Scientist: The target is an acyl dehydratase from Bradyrhizobium yuanmingense: MAGYIDLKDYAARKGQAVGTSRWFEIDQKRINEFAEVTEDRQFIHVDPEEAAKTPFRGTIAHGFLTLSMLLPMAVDALPGINGRIMSVNYGFDKIRFVTPVPSGSKIRAHFKLVDVTPRSPMEFLTRSEVSVEIQGIEKPALIAEWLGIAHFAEPMEI

The starting design is an 84-residue minibinder: GKDYLIVTVDIESDEDARHREVKAAMRDALEEARREGKKQAYLFALFDDDGPLELEPDSSLLFAQNVTDPDGKQLFMAEMPVAR

The two are predicted to dock like this:
């Protein structure tokens, strides 16, 4: 559990690692459910017999499934911010899918704070570098630069 | 069977020649898929090094990406619809 921190103290961690999540399992059931929700039922995700014939030697998660796991990994890895009333998933400046996640793998996210900048007295843009690790594999599943907007009920200092 | 063809090739060419070799492999996979009455071809091209492969956009591609296979080799994967 990462605990709670004042916005000013969090912003002071600019350029530093700010959290690593627990491991999350990406099993075939999760992949199959994602395939149905997204209507992406390509054999490399949902057909173990056919996927075994590829260089992956089995099914792999969708790149977007791995990306979609960033929120629960961030909730687990990052401290709460005192006084924050809302967080907005604002977008990304960069996403690179590097290594497919084999079915049954465990992943975790590493977060580094790039900066926190004010948009207004009560709204702050957070920019984080994210690397998603696959247990037992040297190269990451993905790397990203993730943007969030933190909202407060009163003016804040950083 | 399936209505798609899976093709795996090893690309051993220098950086200068690998674009042509990959494009040739893509064309050959599509031709074979067409001969067999398939709707799609999947090409998996494996490289000895980890340099990125830069390919110009091609209307024959549905999806392409550079990734790493389980052994750490660089892999170019292309999903290619067979033209009508």

How does it sit?

Colleague: All the structures and binding outcomes here are computed predictions rather than experimental measurements. The binder lays four strands against the target. Its Y4, I6 and Y42 meet target F43, while F44, L46, V67, P70, L75 and M77 cover the target's T54, P55 and F56 loop. Binder K2 and D71 form salt bridges with target D47 and R57, and binder T68 and E79 hydrogen-bond to target V98 and Q42.

Scientist: What does the candidate F44D+D69H do?

Colleague: It scores far below the start, with no reliable pose. Binder F44, on the second strand, normally rests against target T54, P55 and F56, whereas D69 only grazes P55. Burying a charge at position 44 is probably costly, though the two substitutions aren't separated.

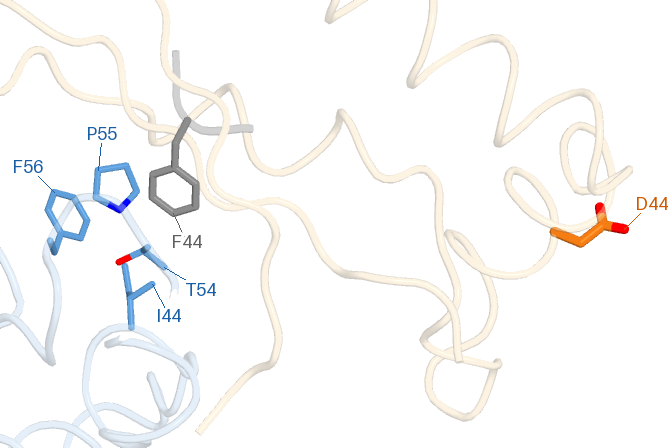
F44D laid onto the earlier pose beside target I44, T54, P55 and F56, with the old side chain gray, the new orange and target residues blue. Each close-up shows one of several predicted models, with close polar atoms joined by dashes; only those that persist from model to model count as bonds in the text.

Scientist: And L46D+D71M?

Colleague: Predicted binding is much weaker, and the placement is uncertain. Aspartate replaces a leucine lying against target P55, and methionine cannot make the salt bridge to target R57. Either could matter.

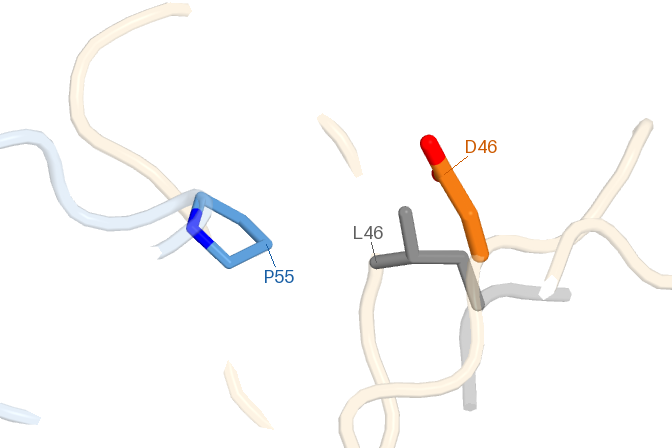
L46D beside target P55.

Scientist: What about Q74G?

Colleague: Predicted affinity is essentially unchanged, so Q74 stays. Neither residue at this fourth-strand position holds a target contact, although binder D50 now touches target K139.

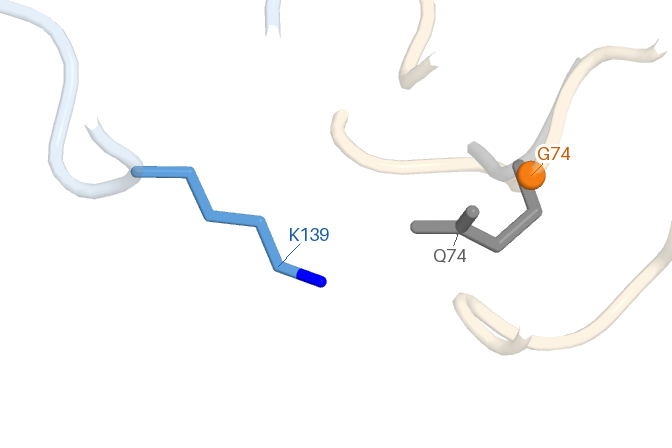
Q74G with target K139.

Scientist: How does Y42F+F44L fare?

Colleague: It is computed to be strongly unfavorable, and no dependable pose emerges. Binder position 42 keeps the ring that met target F43 but loses its hydroxyl, while 44 loses its ring. Leucine may cover the target loop poorly, but either substitution could be responsible.

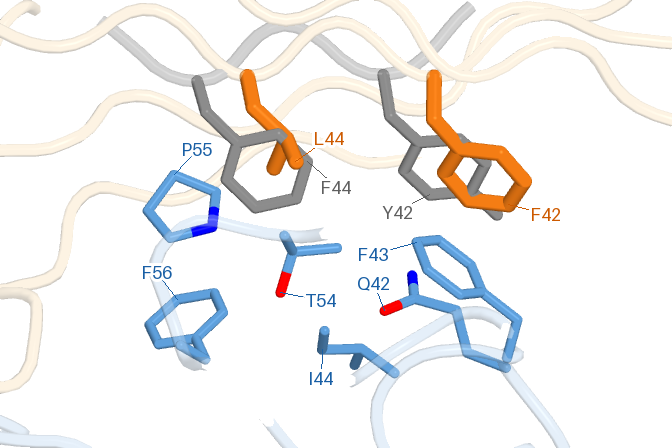
Y42F+F44L near target Q42, F43, I44, T54, P55 and F56.

Scientist: And P70A?

Colleague: That scores above the start and becomes the best design so far. The binder's loop proline lay against target F56. Alanine keeps that contact, adds R57 and forms a backbone hydrogen bond with target P55, which binder D69 now also packs against. Replacing proline frees a backbone NH, which plausibly lets the loops pair.

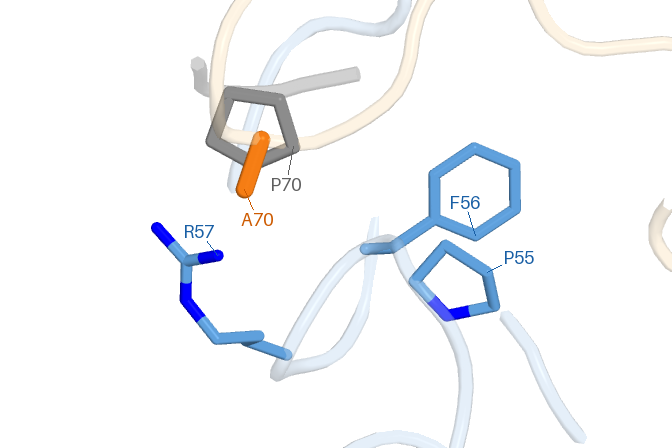
P70A beside target P55, F56 and R57.

Scientist: What does K23R do?

Colleague: It scores level with the best design so far and isn't kept. Both positive side chains sit on the binder's helix without engaging the target.

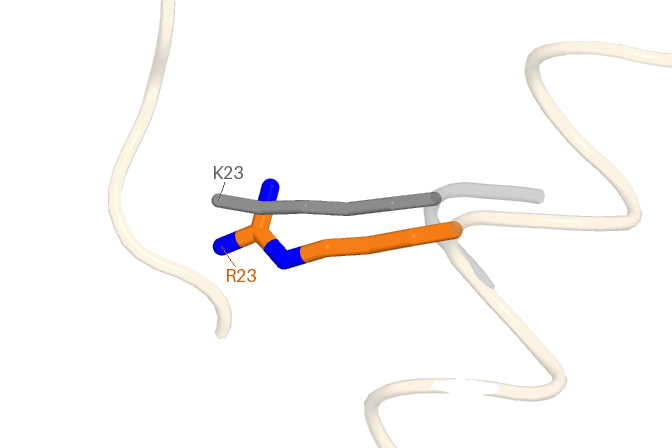
K23R, with no target residue close enough to draw.

Scientist: What about F44I?

Colleague: Predicted affinity decreases sharply, and the binder has no convincing placement. This isolates position 44, where being hydrophobic is evidently insufficient. Given the aspartate and leucine candidates too, I infer that target T54, P55 and F56 suit a broad, flat ring.

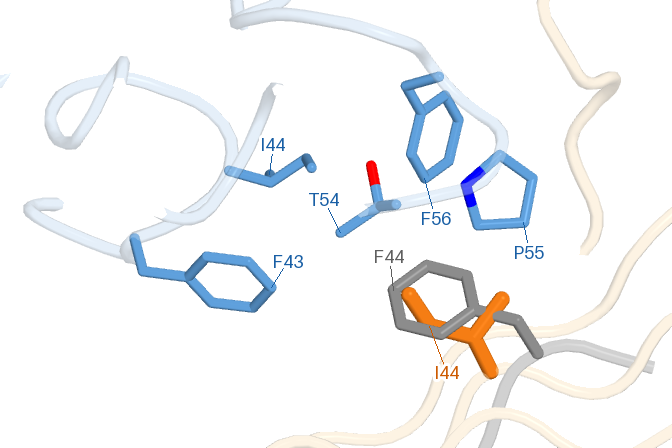
F44I near target F43, I44, T54, P55 and F56.

Scientist: And D71G?

Colleague: Predicted binding is weaker. The salt bridge to target R57 dwindles to a glancing contact. Binder A70 also loses its hydrogen bond and F56 contact, and D69 comes off P55, suggesting that the aspartate steadies this whole binder loop.

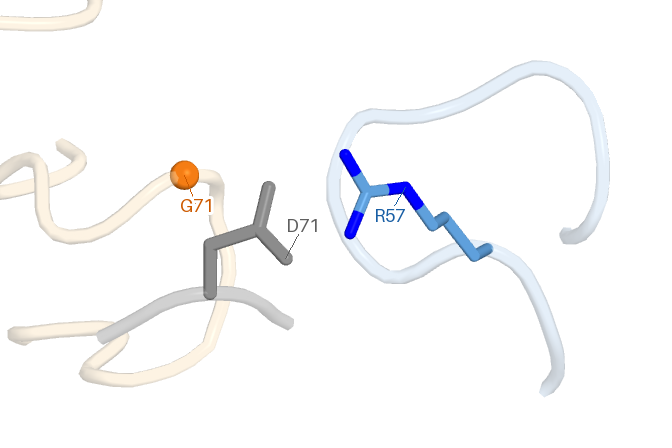
D71G beside target R57.

Scientist: How does G51H+A83K do?

Colleague: It is computed to be favorable, and both substitutions carry forward. These binder loop positions make no lasting target contact before or after, so the interface doesn't explain the gain.

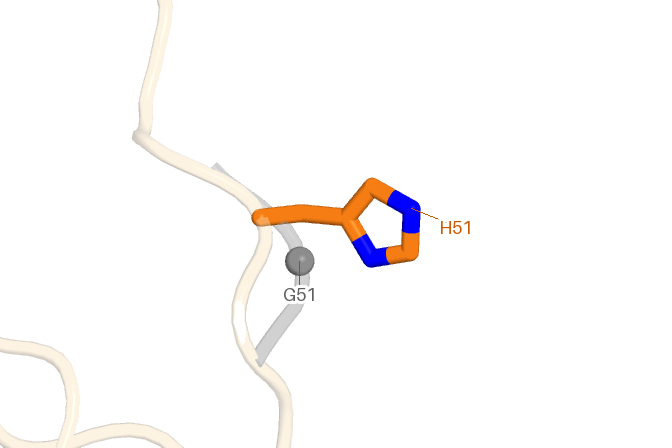
G51H, with no target residue close enough to draw.

Scientist: What happens with N66I?

Colleague: It scores far below the best design so far. Binder N66, on the third strand, only brushes target F97 and V98. Isoleucine loses that, and nearby binder T68 loses its hydrogen bonds to target V98 and T99. The branched side chain may shift the strand.

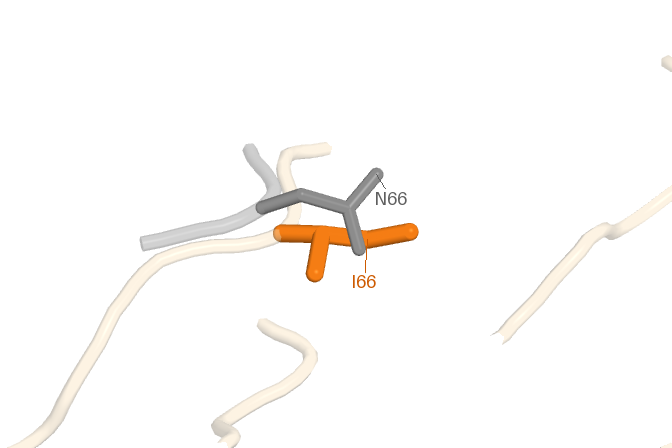
N66I, with no target residue close enough to draw.

Scientist: And K2E?

Colleague: Predicted affinity hardly moves, and K2 stays. Reversing the charge removes the salt bridge to target D47 and the packing on E50, while binder G1 gains a backbone hydrogen bond to E50. That may compensate, or the bridge may contribute little.

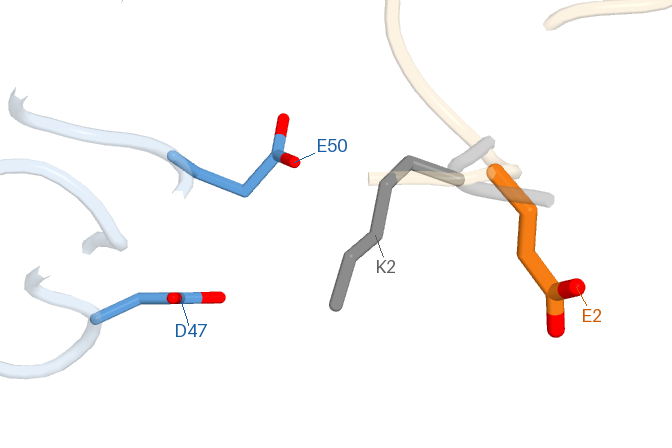
K2E near target D47 and E50.

Scientist: What about L46W+T68W+A70H?

Colleague: Predicted binding is far weaker. Binder W46 still meets target P55, and W68 keeps the backbone bond to V98 and touches K139, but loses the T99 bond. H70 leaves the P55 to R57 loop for target P102 and I137. Binder Y4, V67 and D69 lose contacts too. The combined bulk may displace the binder.

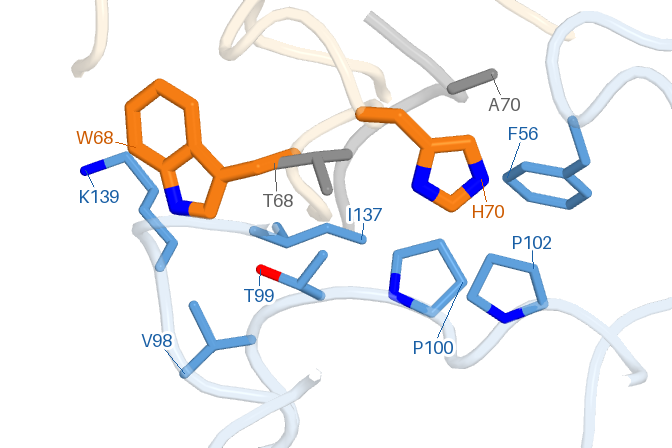
T68W and A70H near target F56, V98, T99, P100, P102, I137 and K139.

Scientist: And K2N+N66F?

Colleague: That is computed to be unfavorable. Binder N2 trades the D47 salt bridge for a hydrogen bond to target E50. F66 only skims target F97 and V98, and binder T68 loses its T99 bond. Since K2E is tolerated and N66I isn't, I suspect position 66.

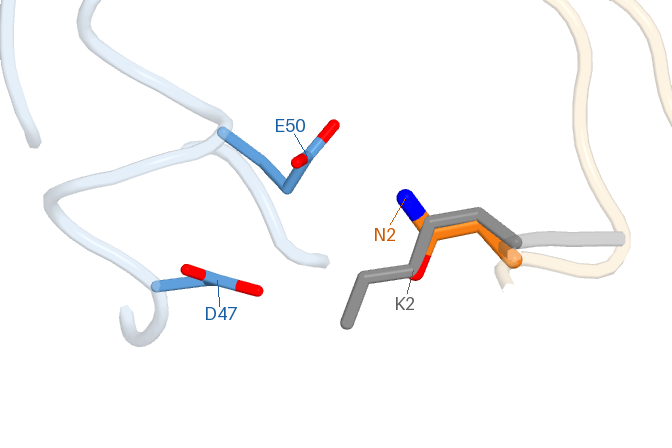
K2N near target D47 and E50.

Scientist: What does V67T+R84Q do?

Colleague: Predicted affinity increases, making this the best design so far. Binder T67 keeps valine's contact with target F56 but not P100, and position 84 remains uninvolved. Hydrogen bonds actually disappear, from binder Y4 to target E50 and from T68 to V98 and T99. The contacts don't account for the improvement, and those T68 bonds alone probably don't explain the position 66 results.

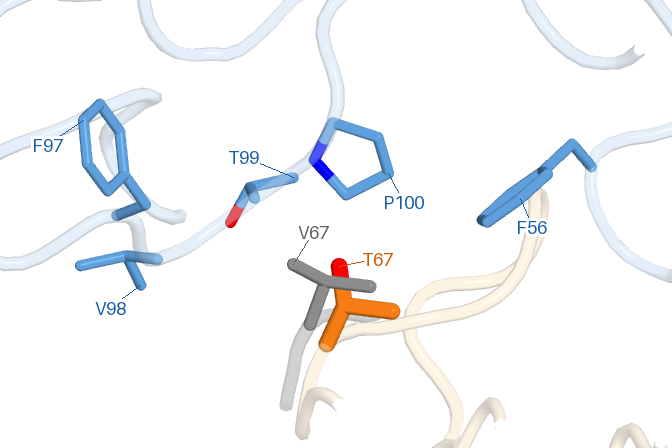
V67T near target F56, F97, V98, T99 and P100.

Scientist: How about E12D+A70N?

Colleague: It scores below the best design so far. Binder position 12 stays clear of the target. N70 touches target F56 and hydrogen-bonds to its backbone, but gives up the P55 bond and R57 contact, while binder M77 comes off F56. Alanine's small size probably fits better, though E12D isn't ruled out.

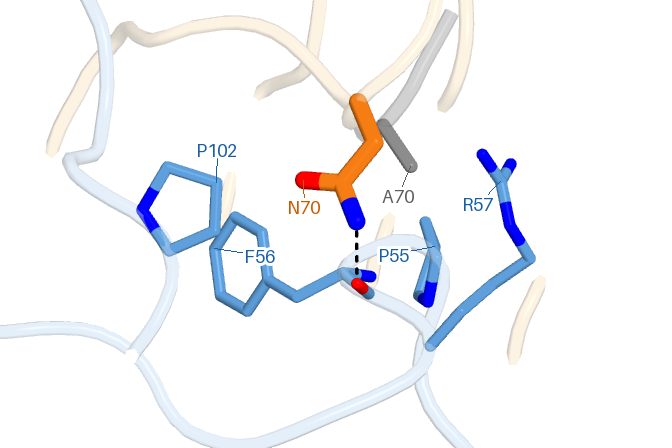
A70N near target P55, F56, R57 and P102.

Scientist: And S59E+T68Y+Q74R?

Colleague: Predicted binding is stronger, and all three are kept. Binder T68 had come to touch the target only lightly, whereas tyrosine packs against target V98 and K139, perhaps along the lysine's hydrocarbon stretch. Positions 59 and 74 make no persistent contact, so Y68 is the likeliest contributor, though it isn't isolated.

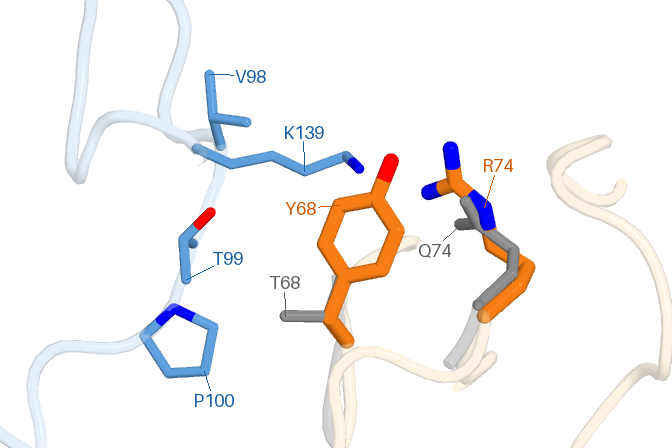
T68Y and Q74R with target V98, T99, P100 and K139.

Scientist: What about Y68W+D69F?

Colleague: Predicted affinity decreases greatly, so neither is kept. The third strand appears to slip. Binder W68 moves to target F56 and P100, while F69, replacing the aspartate against P55, takes over K139 and bonds to V98's backbone. Binder Y4 gains packing on target E50, but T67 and A70 lose F56, and A70 loses its P55 bond.

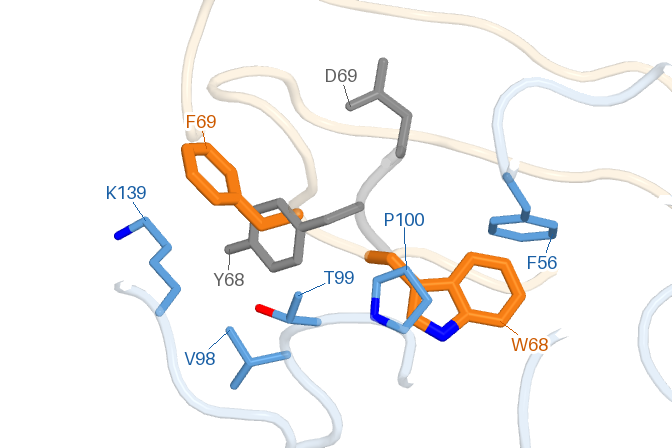
Y68W+D69F near target F56, V98, T99, P100 and K139, with the old binder laid onto the new pose.

Scientist: Which design comes out best overall?

Colleague: The one carrying G51H+S59E+V67T+T68Y+P70A+Q74R+A83K+R84Q. It scores far above the start, with a confidently predicted interface.

Its sequence is: GKDYLIVTVDIESDEDARHREVKAAMRDALEEARREGKKQAYLFALFDDDHPLELEPDESLLFAQNTYDADGKRLFMAEMPVKQ

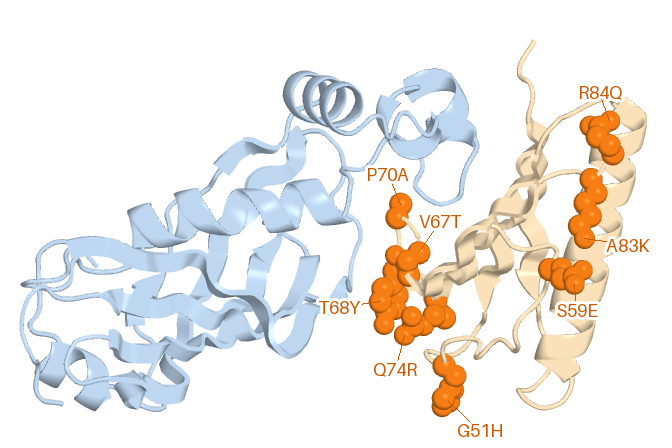
The final complex, with the target pale blue, the binder pale orange and side chains that differ from the start as orange spheres.

Scientist: So what does this target want from a binder?

Colleague: The predictions favor a largely nonpolar face over target F43 and the T54, P55 and F56 loop. Binder F44 is central, supported by L46, L75 and M77, with Y4, I6 and Y42 against target F43. They also favor a small alanine at binder 70 for backbone pairing with target P55, an aspartate at 71 for target R57, and probably a tyrosine at 68 against target V98 and K139. The charge at binder 2 seems dispensable.

They disfavor replacing the ring at binder 44, putting hydrophobic residues in place of N66, and crowding positions 68 to 70 with several large rings. Negative charge at 44 or 46 also looks risky, though it only appears alongside other substitutions.